Replacements in a minibinder against a Bacillaceae flagellar protein

Our target is a flagellar protein from Bacillaceae.

Target sequence: MELTNCPNCDALFAKTKFRDVCDACYKEEEKKFDTVYQYIRKRENRMAMISQVVEATGVDESLIIKFVKTGKLRTSQFPNLGVLCEQCGTLTREGRLCNSCSTSLRSELNLHEQEEARRREIEIKEKRTTYFTHKS

Starting binder sequence: SLEESLEEFEKAFEIFKDIYETKDLENLSLEEYVKLTEALDDIRKVGYQIDIEIEILLDEDLPEGTFGGEELEFFEKIIEELQKRIDEYLKNQ

All the structures and binding effects we discuss come from computation, not from measurement.

Round 1. We begin with the starting binder as our working design and try p.Asp59Tyr. This loop aspartate forms a salt bridge with target Arg43 and also hydrogen-bonds to it through its own backbone. The replacement is predicted to be damaging, so Asp59 stays. The variant cannot be placed reliably on the target, which leaves us guessing whether the bulky ring, the missing charge or both are responsible.

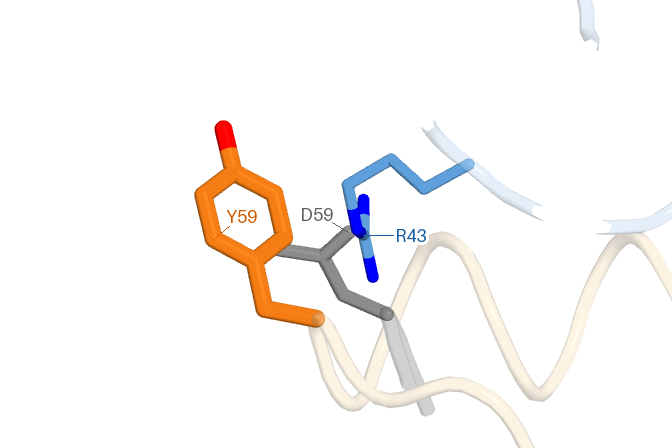
The binder's p.Asp59Tyr beside target Arg43, with the old side chain gray, the new one orange and target residues blue, as in every close-up. Throughout, dashed lines are the polar contacts of just the one model drawn; the discussion ignores those that don't recur across predictions.

Round 2. Next is p.Leu30Ala, in the binder's second helix, where the leucine rests against target Met1. Computed binding goes down, and we keep Leu30. There is no trustworthy model of this complex, but alanine is plausibly too short to maintain the hydrophobic contact with methionine.

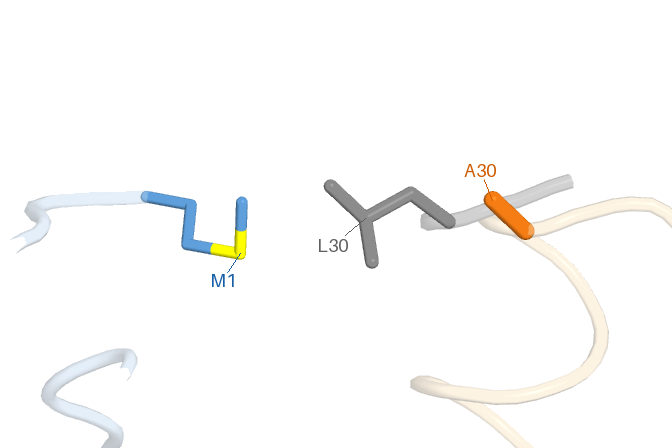
The p.Leu30Ala variant overlaid on the earlier pose, with target Met1.

Round 3. Further along that helix, p.Gln49Lys replaces a glutamine that lies against target Arg74 and hydrogen-bonds to it. The result is a predicted loss, and Gln49 remains. No dependable pose emerges. We can infer a mismatch, though: glutamine can accept a hydrogen bond from arginine, whereas lysine cannot and brings a repelling positive charge.

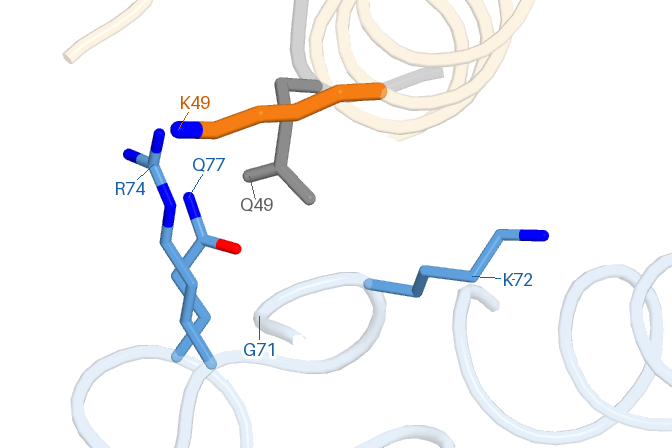
The p.Gln49Lys variant overlaid on the earlier pose, with target Gly71, Lys72, Arg74 and Gln77.

Round 4. Now consider p.Glu55Asn, near the end of the second helix, where the glutamate makes a salt bridge with target Arg41. Predicted binding is improved, and Asn55 enters the working design. The asparagine only grazes target Arg41 and Arg46, but elsewhere binder Leu30, Val34 and Asp51 gain packing against target Leu3, Thr16 and Tyr37, respectively. Perhaps the whole helix sits better, and that outweighs the salt bridge.

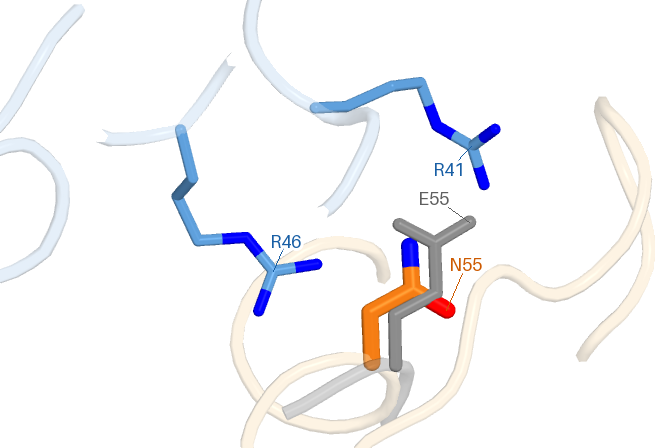
The binder's p.Glu55Asn with target Arg41 and Arg46.

Round 5. Back in the loop, p.Asp59Asn turns the acid paired with target Arg43 into a neutral amide of similar shape. Computed binding goes down sharply, so we retain Asp59. The complex is too uncertain to inspect, but with the size hardly altered, the charge seems to matter in this version of the binder.

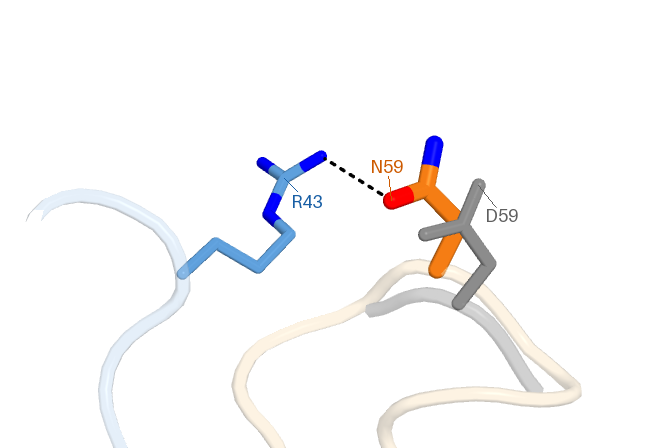
The binder's p.Asp59Asn with target Arg43.

Round 6. With p.Ile52Val we trim a single carbon from a second-helix side chain. The isoleucine nestles among target Tyr37, Arg41, Arg46, Gln77 and Phe78, and its backbone hydrogen-bonds to that tyrosine. This is expected to hurt badly, and Ile52 stays. We have no reliable structure for the variant, but a reasonable reading is that valine underfills a closely fitting pocket.

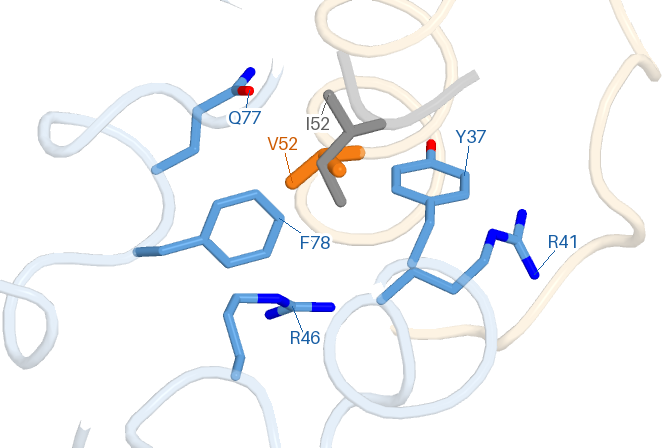
The binder's p.Ile52Val among target Tyr37, Arg41, Arg46, Gln77 and Phe78.

Round 7. We move to the third helix for p.Asp87Glu. The aspartate sits close to another negative charge, target Asp23. Predicted binding is reduced, so the working design keeps Asp87. The glutamate reaches target Phe13 and Ala14 and hydrogen-bonds to the latter's backbone, but the pose shifts. Binder Leu30 loses target Leu3, and binder Val34 loses target Met1 and Thr16, which may cost more than the new contacts return.

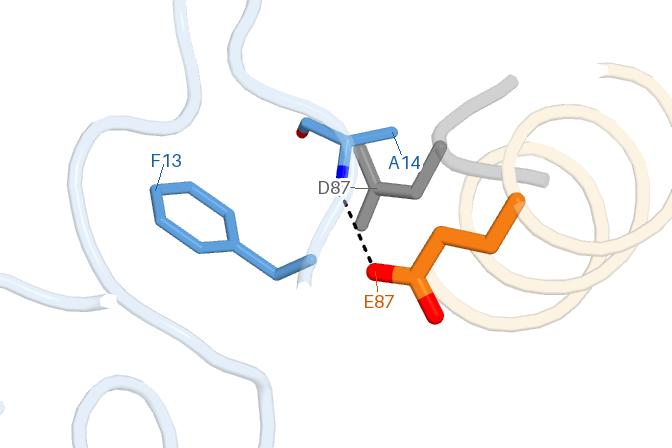
The p.Asp87Glu site with target Phe13 and Ala14, the old binder overlaid on the new pose.

Round 8. In p.Gln49Gly we remove the side chain that leans on target Arg74 and hydrogen-bonds to it. This brings a predicted loss, and we keep the glutamine. Glycine makes a backbone hydrogen bond to target Gln77, while farther away binder Glu38 loses its bond to the backbone of target Lys17. Both the missing arginine contact and glycine's tendency to loosen a helix could contribute.

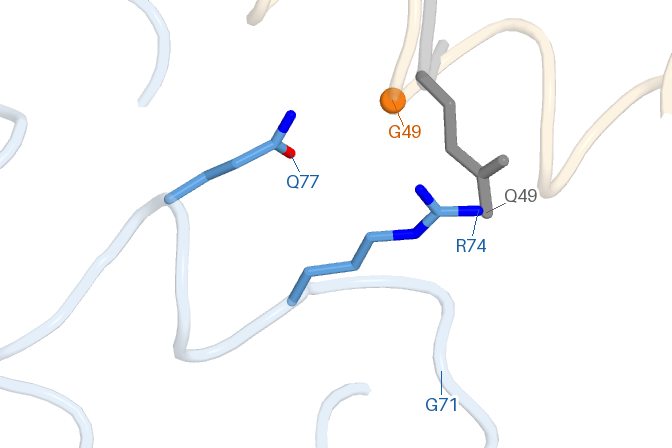
The binder's p.Gln49Gly with target Gly71, Arg74 and Gln77.

Round 9. The replacement p.Asp42Glu lengthens a second-helix acid that rests on target Phe18. It is predicted to be advantageous, and we carry Glu42 forward. The glutamate still touches that ring and adds a salt bridge with target Lys17. The extra methylene probably brings the carboxylate within reach of the lysine.

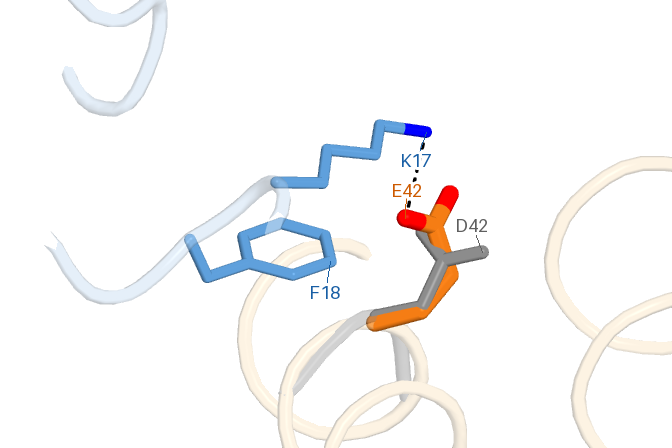
The binder's p.Asp42Glu with target Lys17 and Phe18.

Round 10. With p.Asn55Gln we lengthen the amide that brushes target Arg41 and Arg46. Predicted binding is essentially unchanged, and the working design keeps Asn55. Glutamine makes only glancing contact with those arginines and target Tyr37, while binder Ile56 loses its packing against target Arg46. The added length apparently finds no firm partner here.

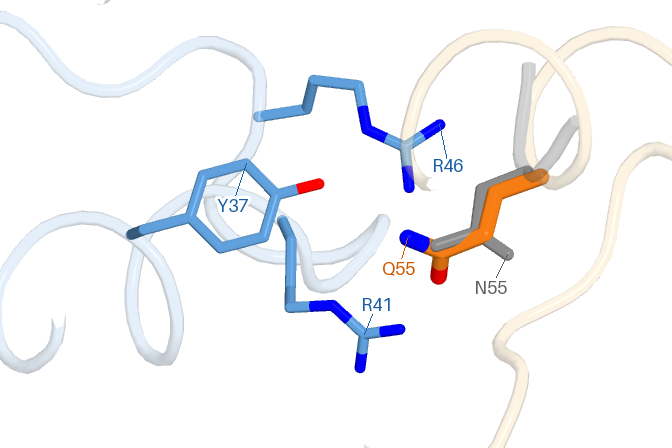
The binder's p.Asn55Gln with target Tyr37, Arg41 and Arg46.

Round 11. Next, p.Glu60Phe puts an aromatic ring in place of a loop acid that scarcely reaches target Arg46. The replacement is predicted to be tolerated, with no clear gain, so Glu60 stays. Phenylalanine finds no consistent contact with the target, and binder Ile52 stops packing against target Arg41. Position 60 probably contributes little through its side chain.

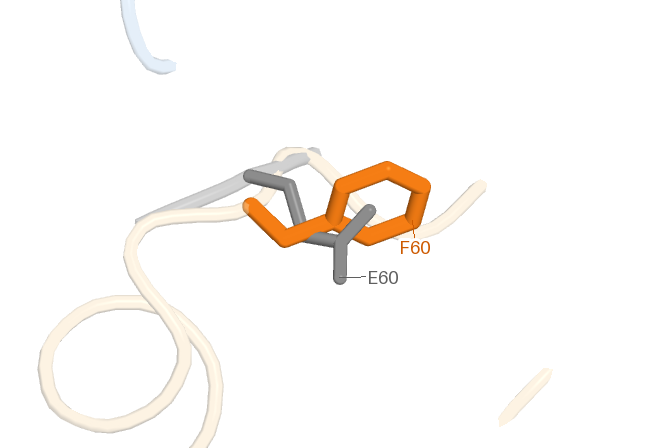
The binder's p.Glu60Phe, with no target residue near enough to draw.

Round 12. Take p.Asp41Gln, in the second helix. The aspartate lies against target Phe18 and Tyr26 and forms a salt bridge with target Arg19. The predicted loss is large, and we retain Asp41. Of those partners, glutamine keeps only the phenylalanine, and neighbouring binder Glu42 loses its bridge to target Lys17. The acid may therefore help hold this stretch of helix against the target's loop.

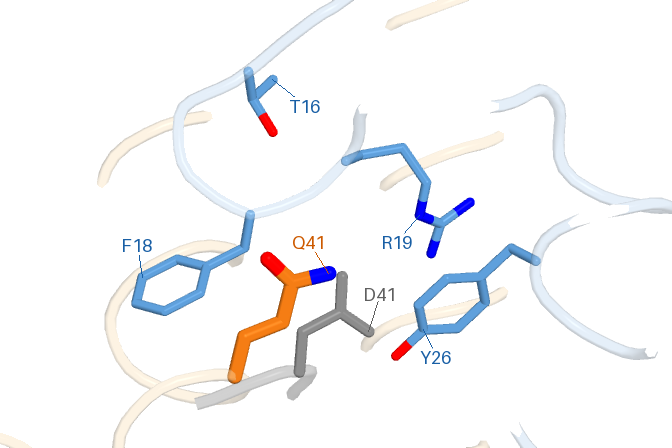
The binder's p.Asp41Gln with target Thr16, Phe18, Arg19 and Tyr26.

Round 13. We revisit p.Gln49Lys in the present working design. Here the glutamine rests on target Arg74 and hydrogen-bonds to it, to target Gln77 and to the backbone of target Lys72. Computed binding goes down steeply, so Gln49 stays. Again the variant has no credible placement, and again a positive charge seems a poor match for this basic patch.

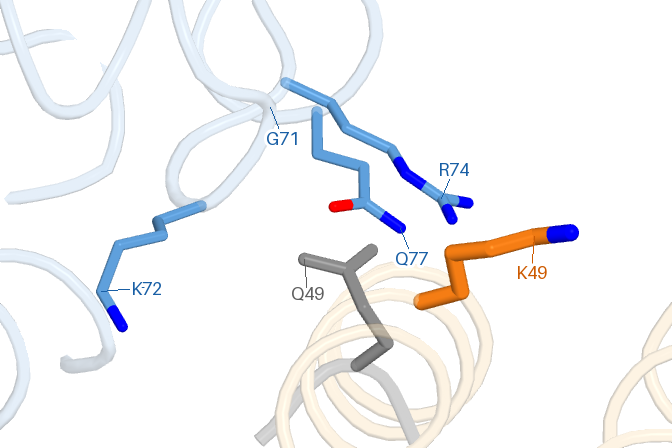
The p.Gln49Lys variant overlaid on the earlier pose, near target Gly71, Lys72, Arg74 and Gln77.

Round 14. In the third helix, p.Ile79Ser puts a small polar residue in place of an isoleucine that has no lasting contact with the target. Computed binding goes up, and Ser79 joins the working design. Serine only skims target Arg19. Elsewhere, binder Glu8 gains a salt bridge to target Arg74, binder Val34 meets target Ala14, and the backbone of binder Glu60 bonds to target Arg46. The serine's own contact does not explain the gain, which may be indirect.

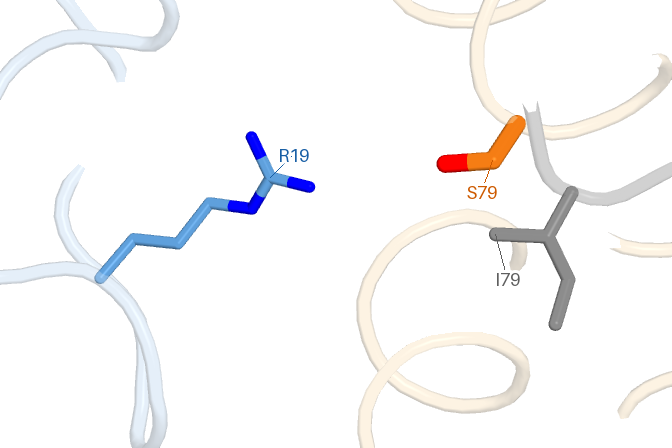
The p.Ile79Ser site with target Arg19, the old binder overlaid on the new pose.

Round 15. We return to p.Asp59Asn, with the aspartate still salt-bridged to target Arg43. This time predicted binding is about unchanged, and we stay with Asp59. The asparagine hydrogen-bonds to that arginine through its backbone, while binder Asp61 takes over the salt bridge. That compensation may explain the contrast with round 5: the need for a charge at position 59 seems to depend on the rest of the binder.

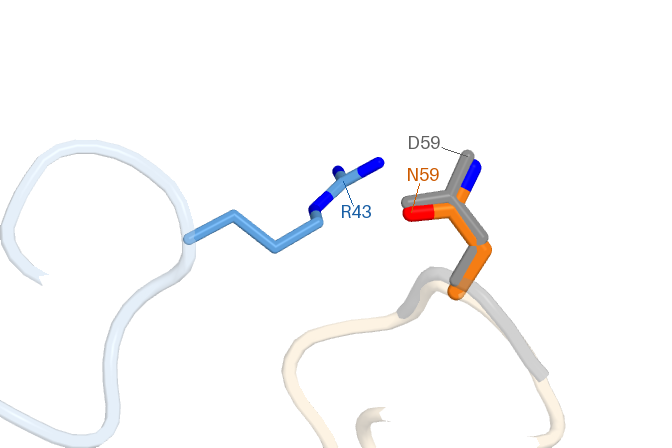
The binder's p.Asp59Asn beside target Arg43.

Round 16. Now p.Asn55Gln is tried with Ser79 present in the binder. The asparagine still makes only faint contact with target Arg41 and Arg46. Here the replacement is expected to help, and we carry Gln55 forward. Glutamine hydrogen-bonds to target Arg41, and binder Lys45 no longer sits near the like charge of target Arg74, although some polar contacts elsewhere are lost. Since only position 79 differs from round 10, the serine may alter the fit enough for the longer amide to reach.

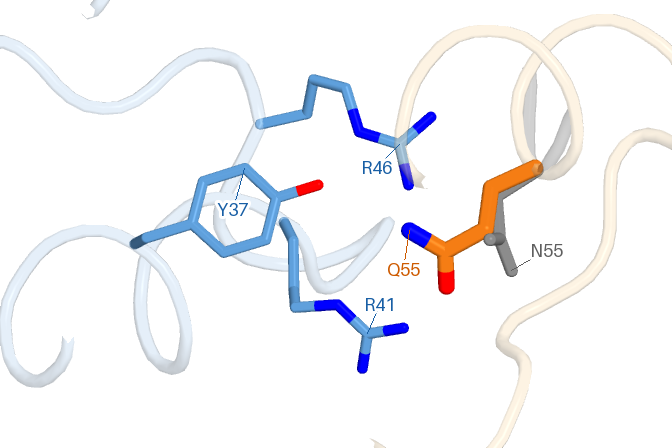
The binder's p.Asn55Gln near target Tyr37, Arg41 and Arg46.

Round 17. With p.Asp41Asn we keep the size but remove the charge of the residue that pairs with target Arg19 and touches target Phe18 and Tyr26. This is predicted to be severely damaging, so Asp41 remains. Asparagine retains only the phenylalanine contact and the pose shifts, breaking the links from binder Glu42 to target Lys17 and from binder Tyr48 to target Asp34. With both amides faring so poorly, the negative charge is the likely requirement.

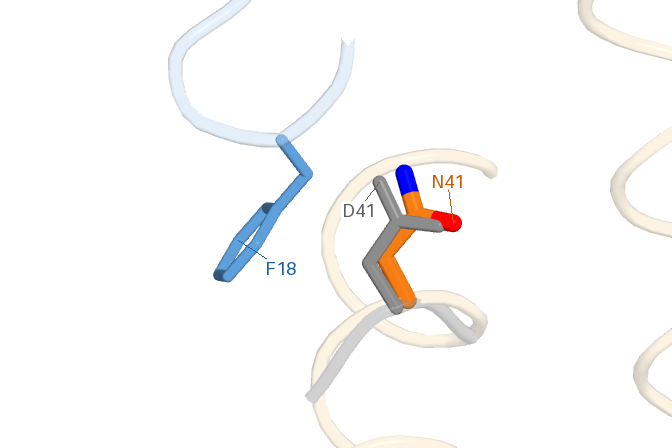
The p.Asp41Asn site with target Phe18, the old binder overlaid on the new pose.

Round 18. The replacement p.Glu64Gln neutralizes a loop glutamate that touches target Gln38 and lies near the like charge of target Asp34. Computed binding holds roughly steady, and we keep Glu64. Glutamine settles against target Tyr37 and hydrogen-bonds to target Gln38. These contacts look favorable yet bring no clear predicted gain, so the original repulsion may be mild.

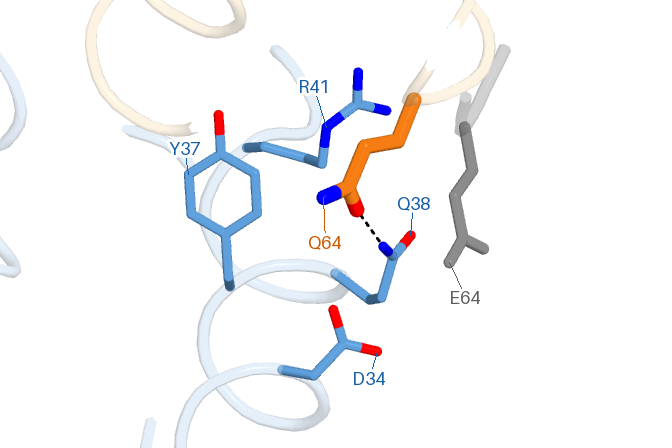
The binder's p.Glu64Gln with target Asp34, Tyr37, Gln38 and Arg41.

The best design in this series is the one from round 16. It differs from the start by p.Asp42Glu, p.Glu55Gln and p.Ile79Ser, its predicted binding is far better, and its interface is modelled with confidence.

Final binder sequence: SLEESLEEFEKAFEIFKDIYETKDLENLSLEEYVKLTEALDEIRKVGYQIDIEIQILLDEDLPEGTFGGEELEFFEKISEELQKRIDEYLKNQ

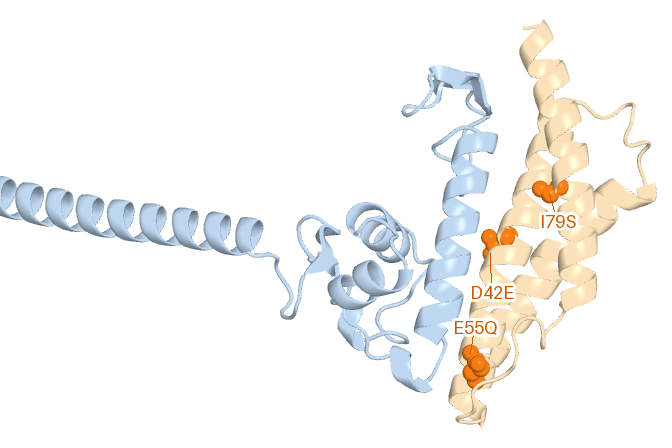
The whole final complex, with the target pale blue, the binder pale orange and the side chains that differ from the start as orange spheres.

So what does this target want? The predictions favor a binder whose second helix carries most of the interface. At one end, they prefer leucine to alanine at position 30, against target Met1. Beside the target loop containing Lys17, Phe18 and Arg19, they favor acids: aspartate at binder position 41 and the longer glutamate at 42. Further on, they favor neutral amides, with binder Gln49 facing target Arg74 and binder Gln55 facing target Arg41, so an arginine does not always call for an acid. Between these, binder Ile52 appears to need its full bulk against target Tyr37 and Phe78.

Away from that helix, the predictions favor serine over isoleucine at binder position 79, and a loop acid near target Arg43, most dependably Asp59. Binder Tyr48 lies against target Phe33 and Tyr37, and binder Leu90 against target Leu3, Leu12 and Phe13, although no round tests either. The replacements tried at binder positions 60 and 64 make little difference. What the predictions warn against in the binder is neutralizing position 41, shrinking 30 or 52, putting lysine or glycine at 49 or tyrosine at 59, and lengthening the acid at 87.